# Editing a nanobody against sporulation protein YabP

The target is sporulation protein YabP from a Clostridiales bacterium.

Target sequence: MNTENIKEHSISLKDRSKAALSGILSIDGFDENNIVMRTCNGGLTIQGSGLHIDRFDSVTGDMTISGTVDAIVYFEVRKSGKKTLFGGKRG

Starting nanobody, numbered sequentially along the chain: QVQLVESGGGSVQAGGSLRLSCAASGNISSVKFMGWFRQAPGKEREGVAALITGDGKTYYADSVKGRFTVSLDNAKNTVYLQMNSLKPEDTALYYCAATRMQILTDYNIDLLMSYWGQGTQVTVSA

Structure prediction before any mutation:
């Protein structure tokens, strides 16, 4: 983390093909059709085709994505998400 | 598009065994994660067992470790869940699920699943 708390989230999308994002805390999962992330302002899924994370700076929370963007979807993170399958470990 | 069809559910007494099957079809070549989830009435859906198709590593919820085994038959594109030493608390609707995503988190992984089966009921009597 940088010396400042990440406090704001934004998306700038150009031509449905290039996105610059801020306030990104982590990536939950990704493929060429979906990028699922956590932001300081909630969960976020970018949906599309040919999606690629060009850069993610986990210290600043800045990210750039390229591809064809079809949808930008925010979701609420479940607070009762006990991690029984992985036991709190990553495999 | 990927289709998942579960089978093998049923009723057994505590201590018994069942083997669930999940036949996968469609564009399955890029599926990276296959797993089993379950939901008992009035409870949230929870992960049970999973495998990573690329390296074959398997993962289990603490409540089923040592009793359940997940495996993959690549020739049949079928994932199995062998359930031994069944307990009444294992009673649930069991779902097969899969995704093409690279998974980087260990919680809320059900939100990352792209494909779900219809479920197969497992009932364990005391």
């Amino acid at each position: 983390m940088n010396t400042e708390n990440i406090k704001e989230h934004s998306i700038s999308l150009k031509d449905r093909s290039k996105a610059a994002l801020s306030g990104i805390l982590s990536i939950d999962g990704f493929d060429e059709n979906n990028i699922v992330m956590r932001t300081c302002n909630g969960g976020l899924t970018i949906q599309g085709s040919g999606l690629h994370i060009d850069r993610f700076d986990s210290v600043t929370g800045d990210m750039t994505i390229s591809g064809t963007v079809d949808a930008i979807v925010y979701f609420e993170v479940r607070k009762s998400g006990k991690k029984t399958l992985f036991g709190g470990k990553r495999g | 598009q990927v289709q998942l069809v579960e089978s093998g559910g049923g009723s057994v007494q505590a201590g018994g065994s069942l083997r669930l099957s999940c036949a996968a079809s469609g564009n399955i070549s890029s599926v990276k994660f296959m797993g089993w989830f379950r939901q008992a009435p009035g409870k949230e859906r929870e992960g049970v067992a999973a495998l990573i198709t690329g390296d074959g590593k398997t993962y289990y919820a603490d409540s089923v470790k040592g009793r359940f085994t997940v495996s993959l038959d690549n020739a049949k594109n079928t994932v199995y869940l062998q359930m031994n030493s069944l307990k009444p608390e294992d009673t649930a609707l069991y779902y097969c699920a899969a995704t093409r995503m690279q998974i980087l988190t260990d919680y809320n992984i059900d939100l990352l699943m792209s494909y779900w089966g219809q479920g197969t009921q497992v009932t364990v009597s005391a």

All structures and outcomes here come from computation, and no affinity has been measured.

## Step 1: T105S

Thr105, in the nanobody's CDR3, rests against Asp28 on a target strand. Changing it to serine is expected to enhance affinity, and this variant becomes the parent sequence.

Ser105 still touches target Asp28 and now forms a backbone-to-backbone hydrogen bond with it. Removing threonine's methyl group may let the loop settle closer to the strand, a gain that seems to outweigh lost contacts with target Gly29, Arg78 and Lys83.

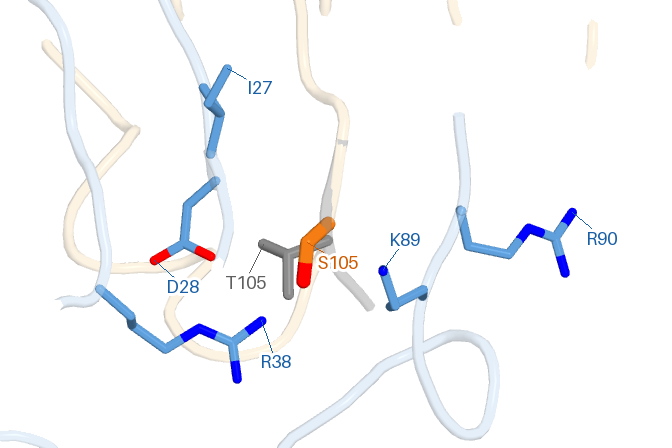
T105S near target Ile27, Asp28 and Arg38, with the old side chain in gray, the new one in orange and target residues in blue. In every panel, a dashed line is a polar contact in that particular model; a bond that most other predictions lack is treated as absent in the text.

## Step 2: Q102V and L111F

Both edits fall in CDR3, where Gln102 lies against target Phe30 and pairs with its backbone, and Leu111 touches target Phe75. The combination is predicted to be harmful, so the parent sequence stays.

Val102 preserves both interactions with Phe30, but Phe111 finds no lasting contact with the target. The ring may fit poorly where leucine sat, although the valine could also contribute.

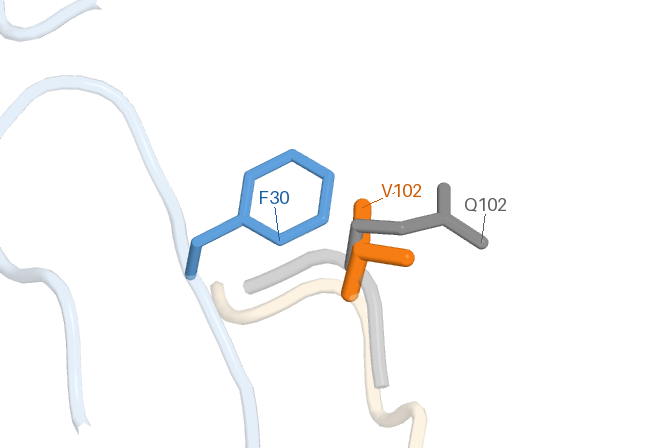
Q102V beside target Phe30.

## Step 3: D110E

Asp110 in CDR3 forms a salt bridge with target Arg78. Lengthening it to glutamate is predicted to be harmless but brings no clear gain, and the parent sequence keeps aspartate.

Glu110 makes the same bridge. Arginine is long and flexible, which probably lets it meet a carboxylate at either distance.

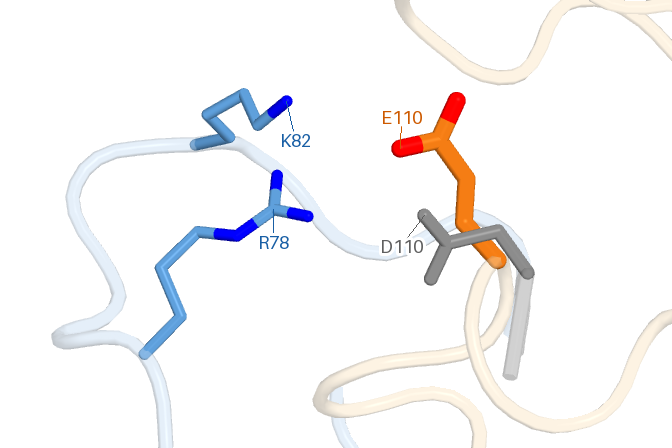
D110E with target Arg78 and Lys82.

## Step 4: F33Y and L104Q

The nanobody's Phe33, in CDR1, only grazes target Leu85 and Phe86. Its Leu104, in CDR3, sits against target Ile27 and Phe30 and makes a backbone hydrogen bond with Asp28. Together the edits are expected to reduce affinity, and neither is kept.

Tyr33 leans on Phe86, and Gln104 retains all of leucine's partners. A polar amide is a plausible liability between two hydrophobic side chains, but its effect cannot be separated from that of the tyrosine.

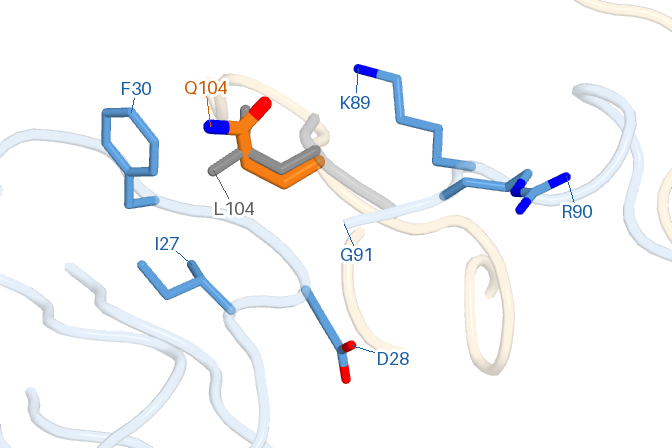
L104Q near target Ile27, Asp28 and Phe30.

## Step 5: S105E and L112H

Ser105 pairs with target Asp28, while Leu112, also in CDR3, covers target Asp28, Gly29 and Val36. This variant is predicted to be very harmful and is set aside.

Glu105 holds the backbone bond, and His112 touches Asp28 and Val36 but loses Gly29. A few contacts appear elsewhere without rescuing the design. Either an acid next to Asp28 or a polar ring over Val36 could be responsible.

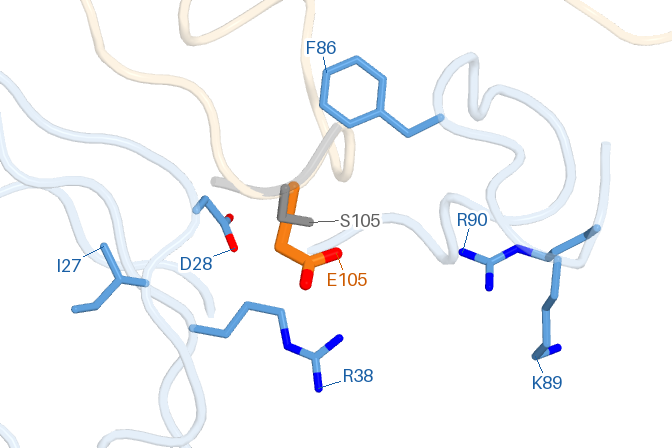
S105E with target Ile27, Asp28, Arg38 and Arg90.

## Step 6: L112D

Here the only edit is at Leu112, the nanobody residue lying over target Asp28, Gly29 and Val36. Aspartate is expected to reduce affinity sharply, so leucine stays.

The variant has no reliably modelled binding position. Aspartate would replace hydrophobic packing with a partly buried charge close to the target's own Asp28, and both changes are likely to be costly.

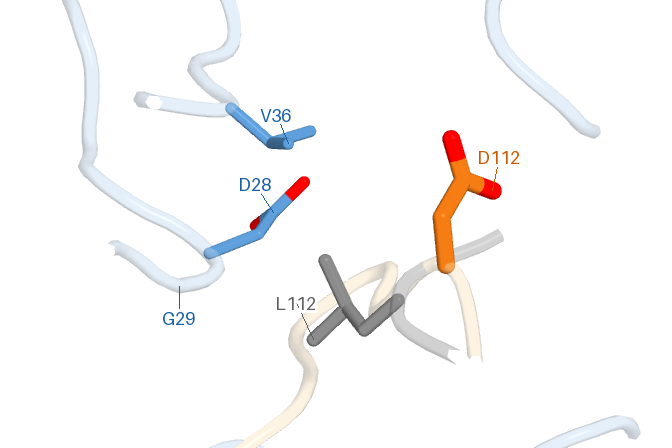
L112D laid onto the parent sequence's pose, with target Asp28, Gly29 and Val36.

## Step 7: M101W and S105L

Met101 in CDR3 reaches across target Phe30, Asp31, Asn34 and Val36, and Ser105 adjoins target Asp28. Enlarging both is predicted to be very harmful, and the parent sequence is unchanged.

The nanobody can no longer be placed with confidence. Extra bulk at either site might hold CDR3 away from the target strand.

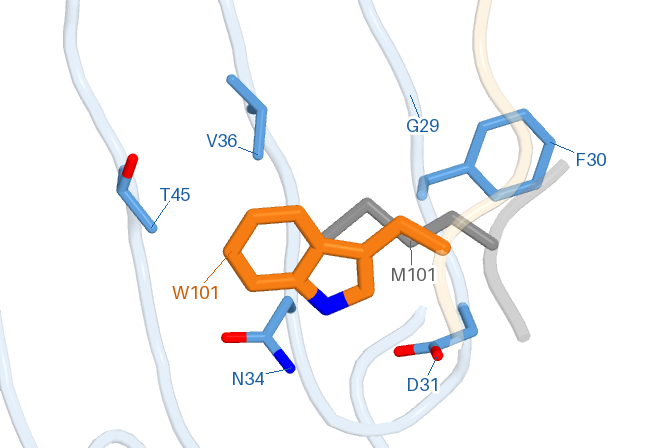
M101W among target Phe30, Asp31, Asn34 and Val36.

## Step 8: L104F and Y107F

Leu104 contacts target Ile27 and Phe30. Further along CDR3, Tyr107 rests on target Arg38 and hydrogen-bonds to the backbone of Arg78 and Lys79. Affinity is expected to fall with the two phenylalanines, and they are not carried forward.

Phe104 keeps leucine's contacts. Phe107 touches Arg38 and Val77 but, lacking a hydroxyl, loses the hydrogen bonds. The cost may come from keeping a bulky ring without its polar anchor, or from a poorer fit at 104.

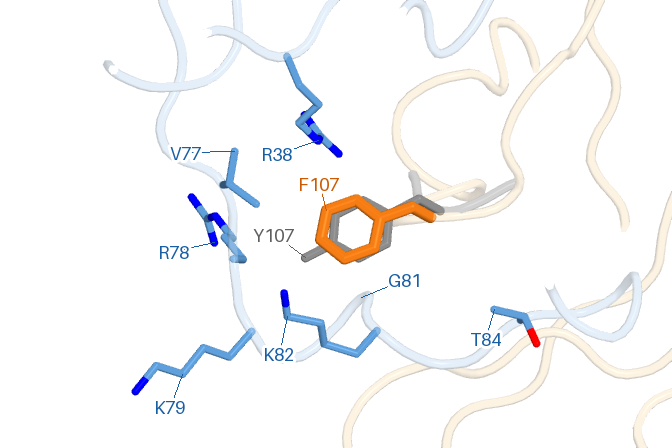
Y107F near target Arg38, Val77, Arg78 and Lys79.

## Step 9: M101A and S105D

These edits shorten Met101, which spans target Phe30, Asp31, Asn34 and Val36, and put a charge on Ser105, beside target Asp28. A large reduction in affinity is expected, so both are discarded.

Ala101 reaches only Asp31. Asp105 gains salt bridges with target Arg38 and Arg90 but also sits close to the like-charged Asp28. The bridges apparently cannot make up for the lost packing, the repulsion, or both.

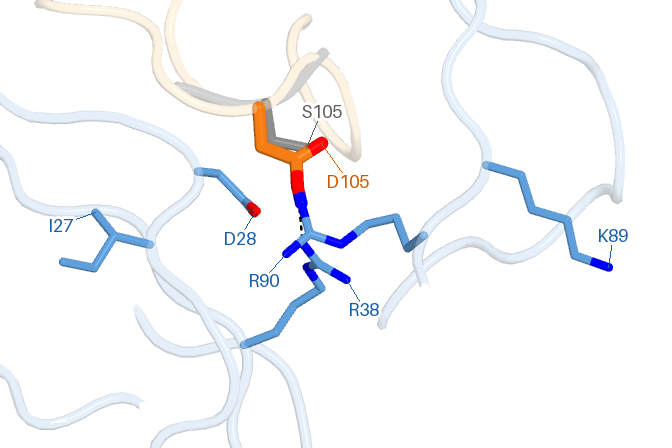
S105D with target Asp28, Arg38 and Arg90.

## Step 10: R100N and L104W

Arg100 in CDR3 forms salt bridges with target Asp31 and Glu32 and a hydrogen bond with target Asn33. Leu104 lies against target Ile27 and Phe30. The pair of edits is predicted to be very harmful, and the parent sequence stands.

Asn100, short and neutral, merely brushes Asp31. Trp104 keeps Ile27 and the backbone bond to Asp28 but loses Phe30. Each edit gives something up, so the blame cannot be divided here.

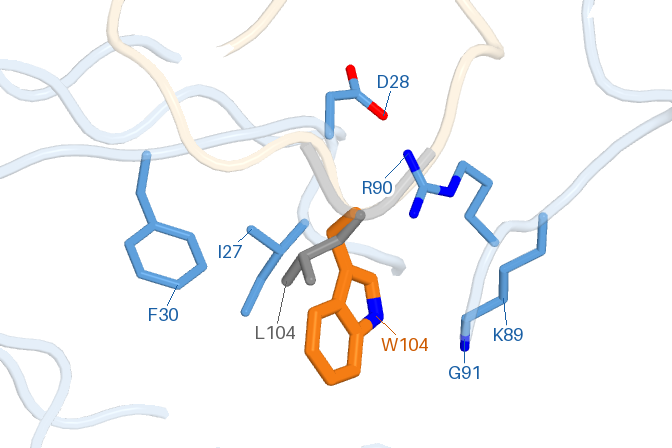
L104W near target Ile27, Asp28 and Phe30.

## Step 11: I103V and L112N

Ile103 in CDR3 makes only light contact with target Asp28 and Gly29, whereas Leu112 sits firmly on both and on Val36. The edits are expected to reduce affinity greatly and are dropped.

No dependable complex emerges. Asparagine is the likelier cause, since it resembles the aspartate of step 6 and the valine is a conservative change. If so, polarity at 112 is costly even without a charge.

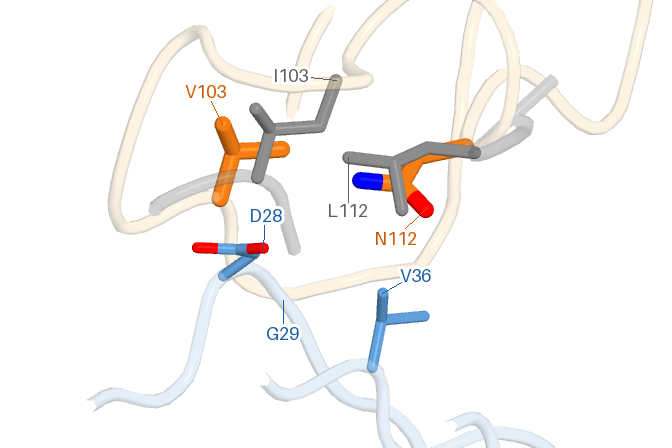
L112N and I103V with target Asp28, Gly29 and Val36.

## Step 12: L111I and L112F

Leu111 meets target Phe75, and its neighbor Leu112 meets target Asp28, Gly29 and Val36. Both replacements are hydrophobic. The result is predicted to be very harmful, so the two leucines remain.

The nanobody's placement becomes uncertain. Shape may matter as well as hydrophobicity here, since isoleucine branches nearer the backbone and phenylalanine is larger and more rigid.

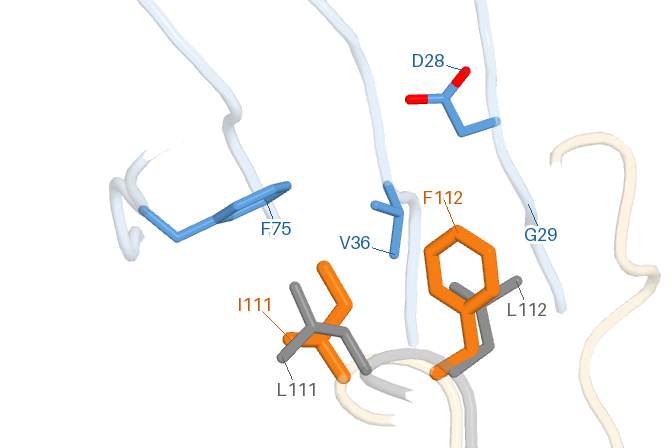
L112F and L111I with target Asp28, Gly29, Val36 and Phe75.

## Step 13: S105P and D106E

Ser105 shares a backbone hydrogen bond with target Asp28. Asp106, next in CDR3, touches target Thr84 and Phe86 and hydrogen-bonds to the Phe86 backbone. Predicted affinity drops steeply with these edits, and neither enters the parent sequence.

There is no trustworthy pose to inspect. Proline lacks a backbone NH and restricts the chain, so it could disrupt pairing with Asp28. The longer glutamate may also miss aspartate's partner.

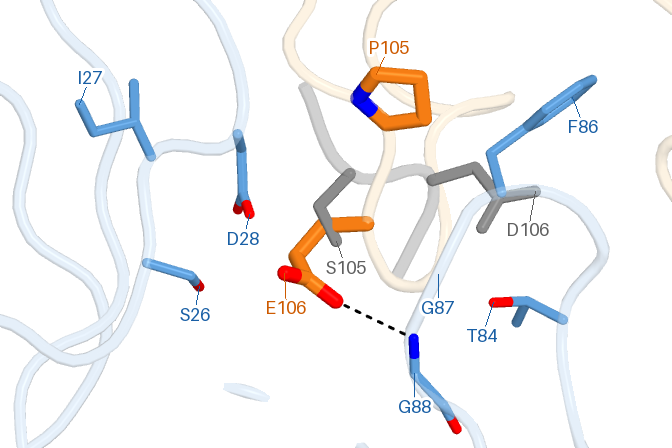
D106E and S105P near target Asp28, Thr84 and Phe86.

## Step 14: D106N

Asp106 lies along target Thr84 and Phe86, accepting a hydrogen bond from the latter's backbone. Its neutral counterpart, asparagine, is predicted to be harmful and is not adopted.

Asn106 touches the same residues, but its hydrogen bond goes to Thr84 instead. Nanobody Ser105 also gains a hydrogen bond with target Asp28. A carboxylate probably holds the backbone of this lysine-rich target loop better than an amide does.

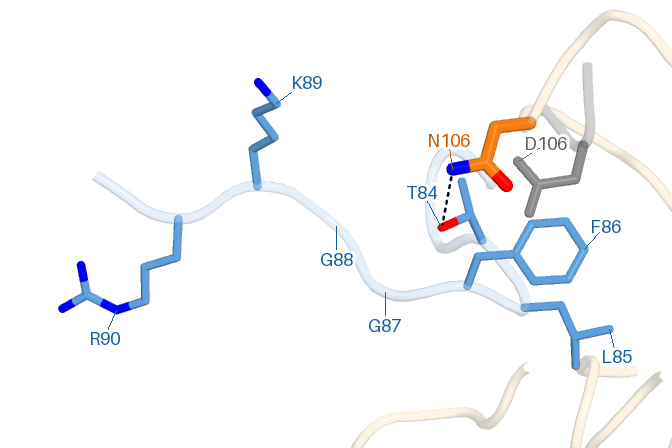
D106N with target Thr84, Leu85 and Phe86.

## Step 15: L104W

This step changes only Leu104, which packs against target Ile27 and Phe30 and pairs with the Asp28 backbone. Tryptophan is expected to reduce affinity substantially, leaving the parent sequence as it was.

Trp104 keeps the backbone bond and touches Phe30 and Gly91, but loses Ile27. In neither tryptophan variant does the ring engage both of leucine's hydrophobic partners, which suggests it is too large for the site. This edit alone could explain the outcome of step 10.

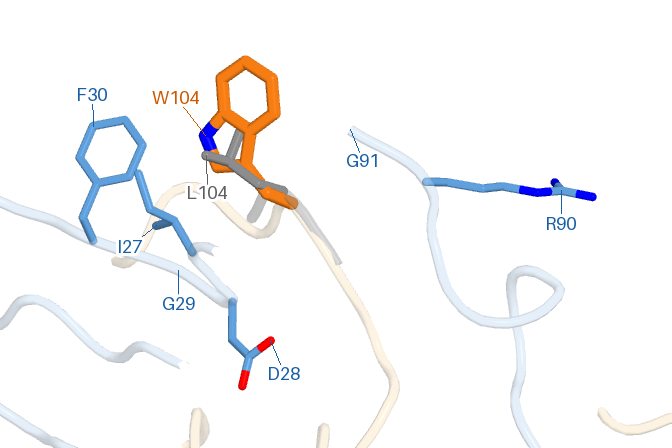
L104W with target Ile27, Asp28, Phe30 and Gly91.

## Step 16: Y59Q and M101I

Tyr59 in CDR2 rests on target Phe86, and Met101 extends over target Phe30, Asp31, Asn34 and Val36. The double edit is predicted to be very harmful and goes no further.

The complex is too uncertain to assign contacts. Isoleucine may lack the reach and flexibility of methionine, which would fit the tryptophan and alanine results, though each of those also included a second edit.

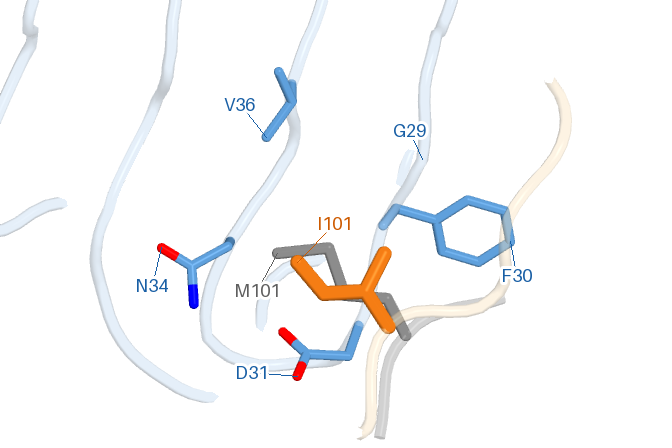
M101I among target Phe30, Asp31, Asn34 and Val36.

## Step 17: Y59G and Y107T

Two nanobody tyrosines are replaced: Tyr59, on target Phe86, and Tyr107, which touches target Arg38 and bonds to the backbone of Arg78 and Lys79. These edits are expected to enhance affinity, and both join the parent sequence.

Gly59 and Thr107 make only glancing contacts, and the gains appear elsewhere. Nanobody Ile52 now meets target Phe86, nanobody Tyr60 pairs its backbone with target Leu85, and nanobody Asp106 hydrogen-bonds to the backbone of target Gly88. Removing the rings may make room for this target loop to settle against the nanobody, though neither edit can be credited alone.

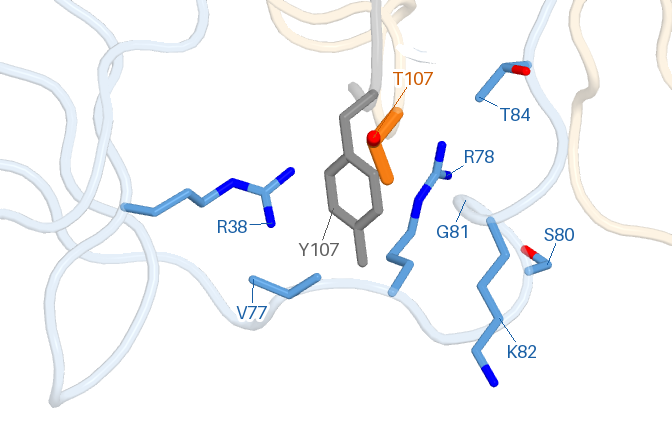
Y107T near target Arg38, Arg78, Gly81, Lys82 and Thr84.

## Step 18: N108L and I109L

In CDR3, Asn108 hydrogen-bonds to target Arg38, while Ile109 has no consistent partner. Leucine at both positions is predicted to be helpful, and the variant becomes the parent sequence.

Leu108 lies against Arg38 and target Phe75, and Leu109 reaches target Leu85. The added hydrophobic contact appears to be worth more than one hydrogen bond, with each leucine's share unknown.

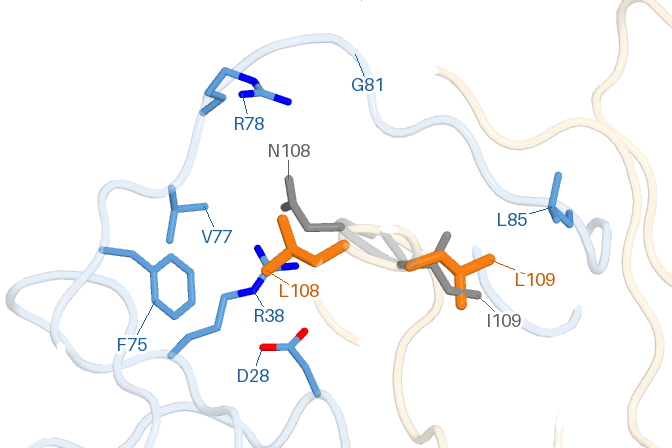
N108L and I109L with target Arg38, Phe75 and Leu85.

## The resulting design

The best design overall carries Y59G, T105S, Y107T, N108L and I109L. It is expected to bind far more strongly than the starting nanobody, and its interface is modelled with confidence.

Final sequence: QVQLVESGGGSVQAGGSLRLSCAASGNISSVKFMGWFRQAPGKEREGVAALITGDGKTGYADSVKGRFTVSLDNAKNTVYLQMNSLKPEDTALYYCAATRMQILSDTLLDLLMSYWGQGTQVTVSA

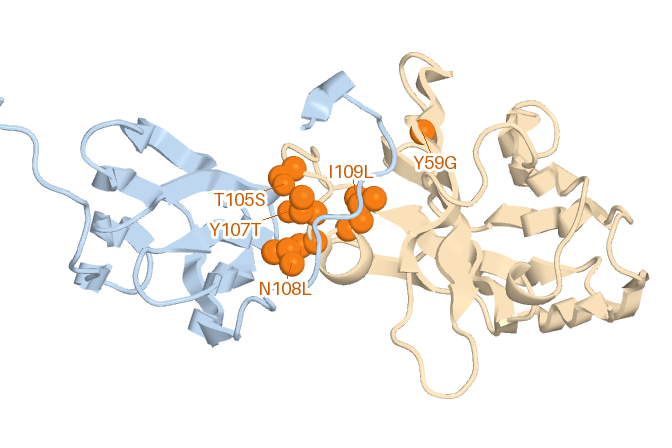
The whole final complex, with the target in pale blue, the nanobody in pale orange and the side chains that differ from the start as orange spheres.

## What this target wants from a binder

The predictions favor a CDR3 that runs along the target strand, with nanobody Gln102 pairing with the Phe30 backbone, and Leu104 and Ser105 with that of Asp28. Small, neutral serine does best among the residues tried at 105. Around this pairing, the target appears to want closely fitted hydrophobic side chains: methionine at 101 across Gly29 to Val36, leucine at 104 on Ile27 and Phe30, and leucine at 112 on Gly29 and Val36. Leucines at 108 and 111 add contact with target Phe75.

The target loop bearing Leu85 and Phe86 provides a second anchor. In the final model, its Phe86 nestles among nanobody Phe33, Ala50, Ile52 and Lys57, while its Leu85 meets nanobody Leu109 and the Tyr60 backbone. This arrangement is favored by small residues at 59 and 107, tested together, and aspartate is preferred over asparagine at 106. Complementary charges complete the interface, with nanobody Arg100 facing target Glu32, and framework Glu44 and Glu46 facing target Arg78 and Lys83. Either acid is tolerated at 110.

The clearest things to avoid, each predicted from a single edit, are aspartate at 112, tryptophan at 104 and loss of the charge at 106. Paired edits also argue, less directly, against other polar or aromatic residues at 104 and 112, replacing Met101 or Leu111, and bulky, acidic or proline residues at 105.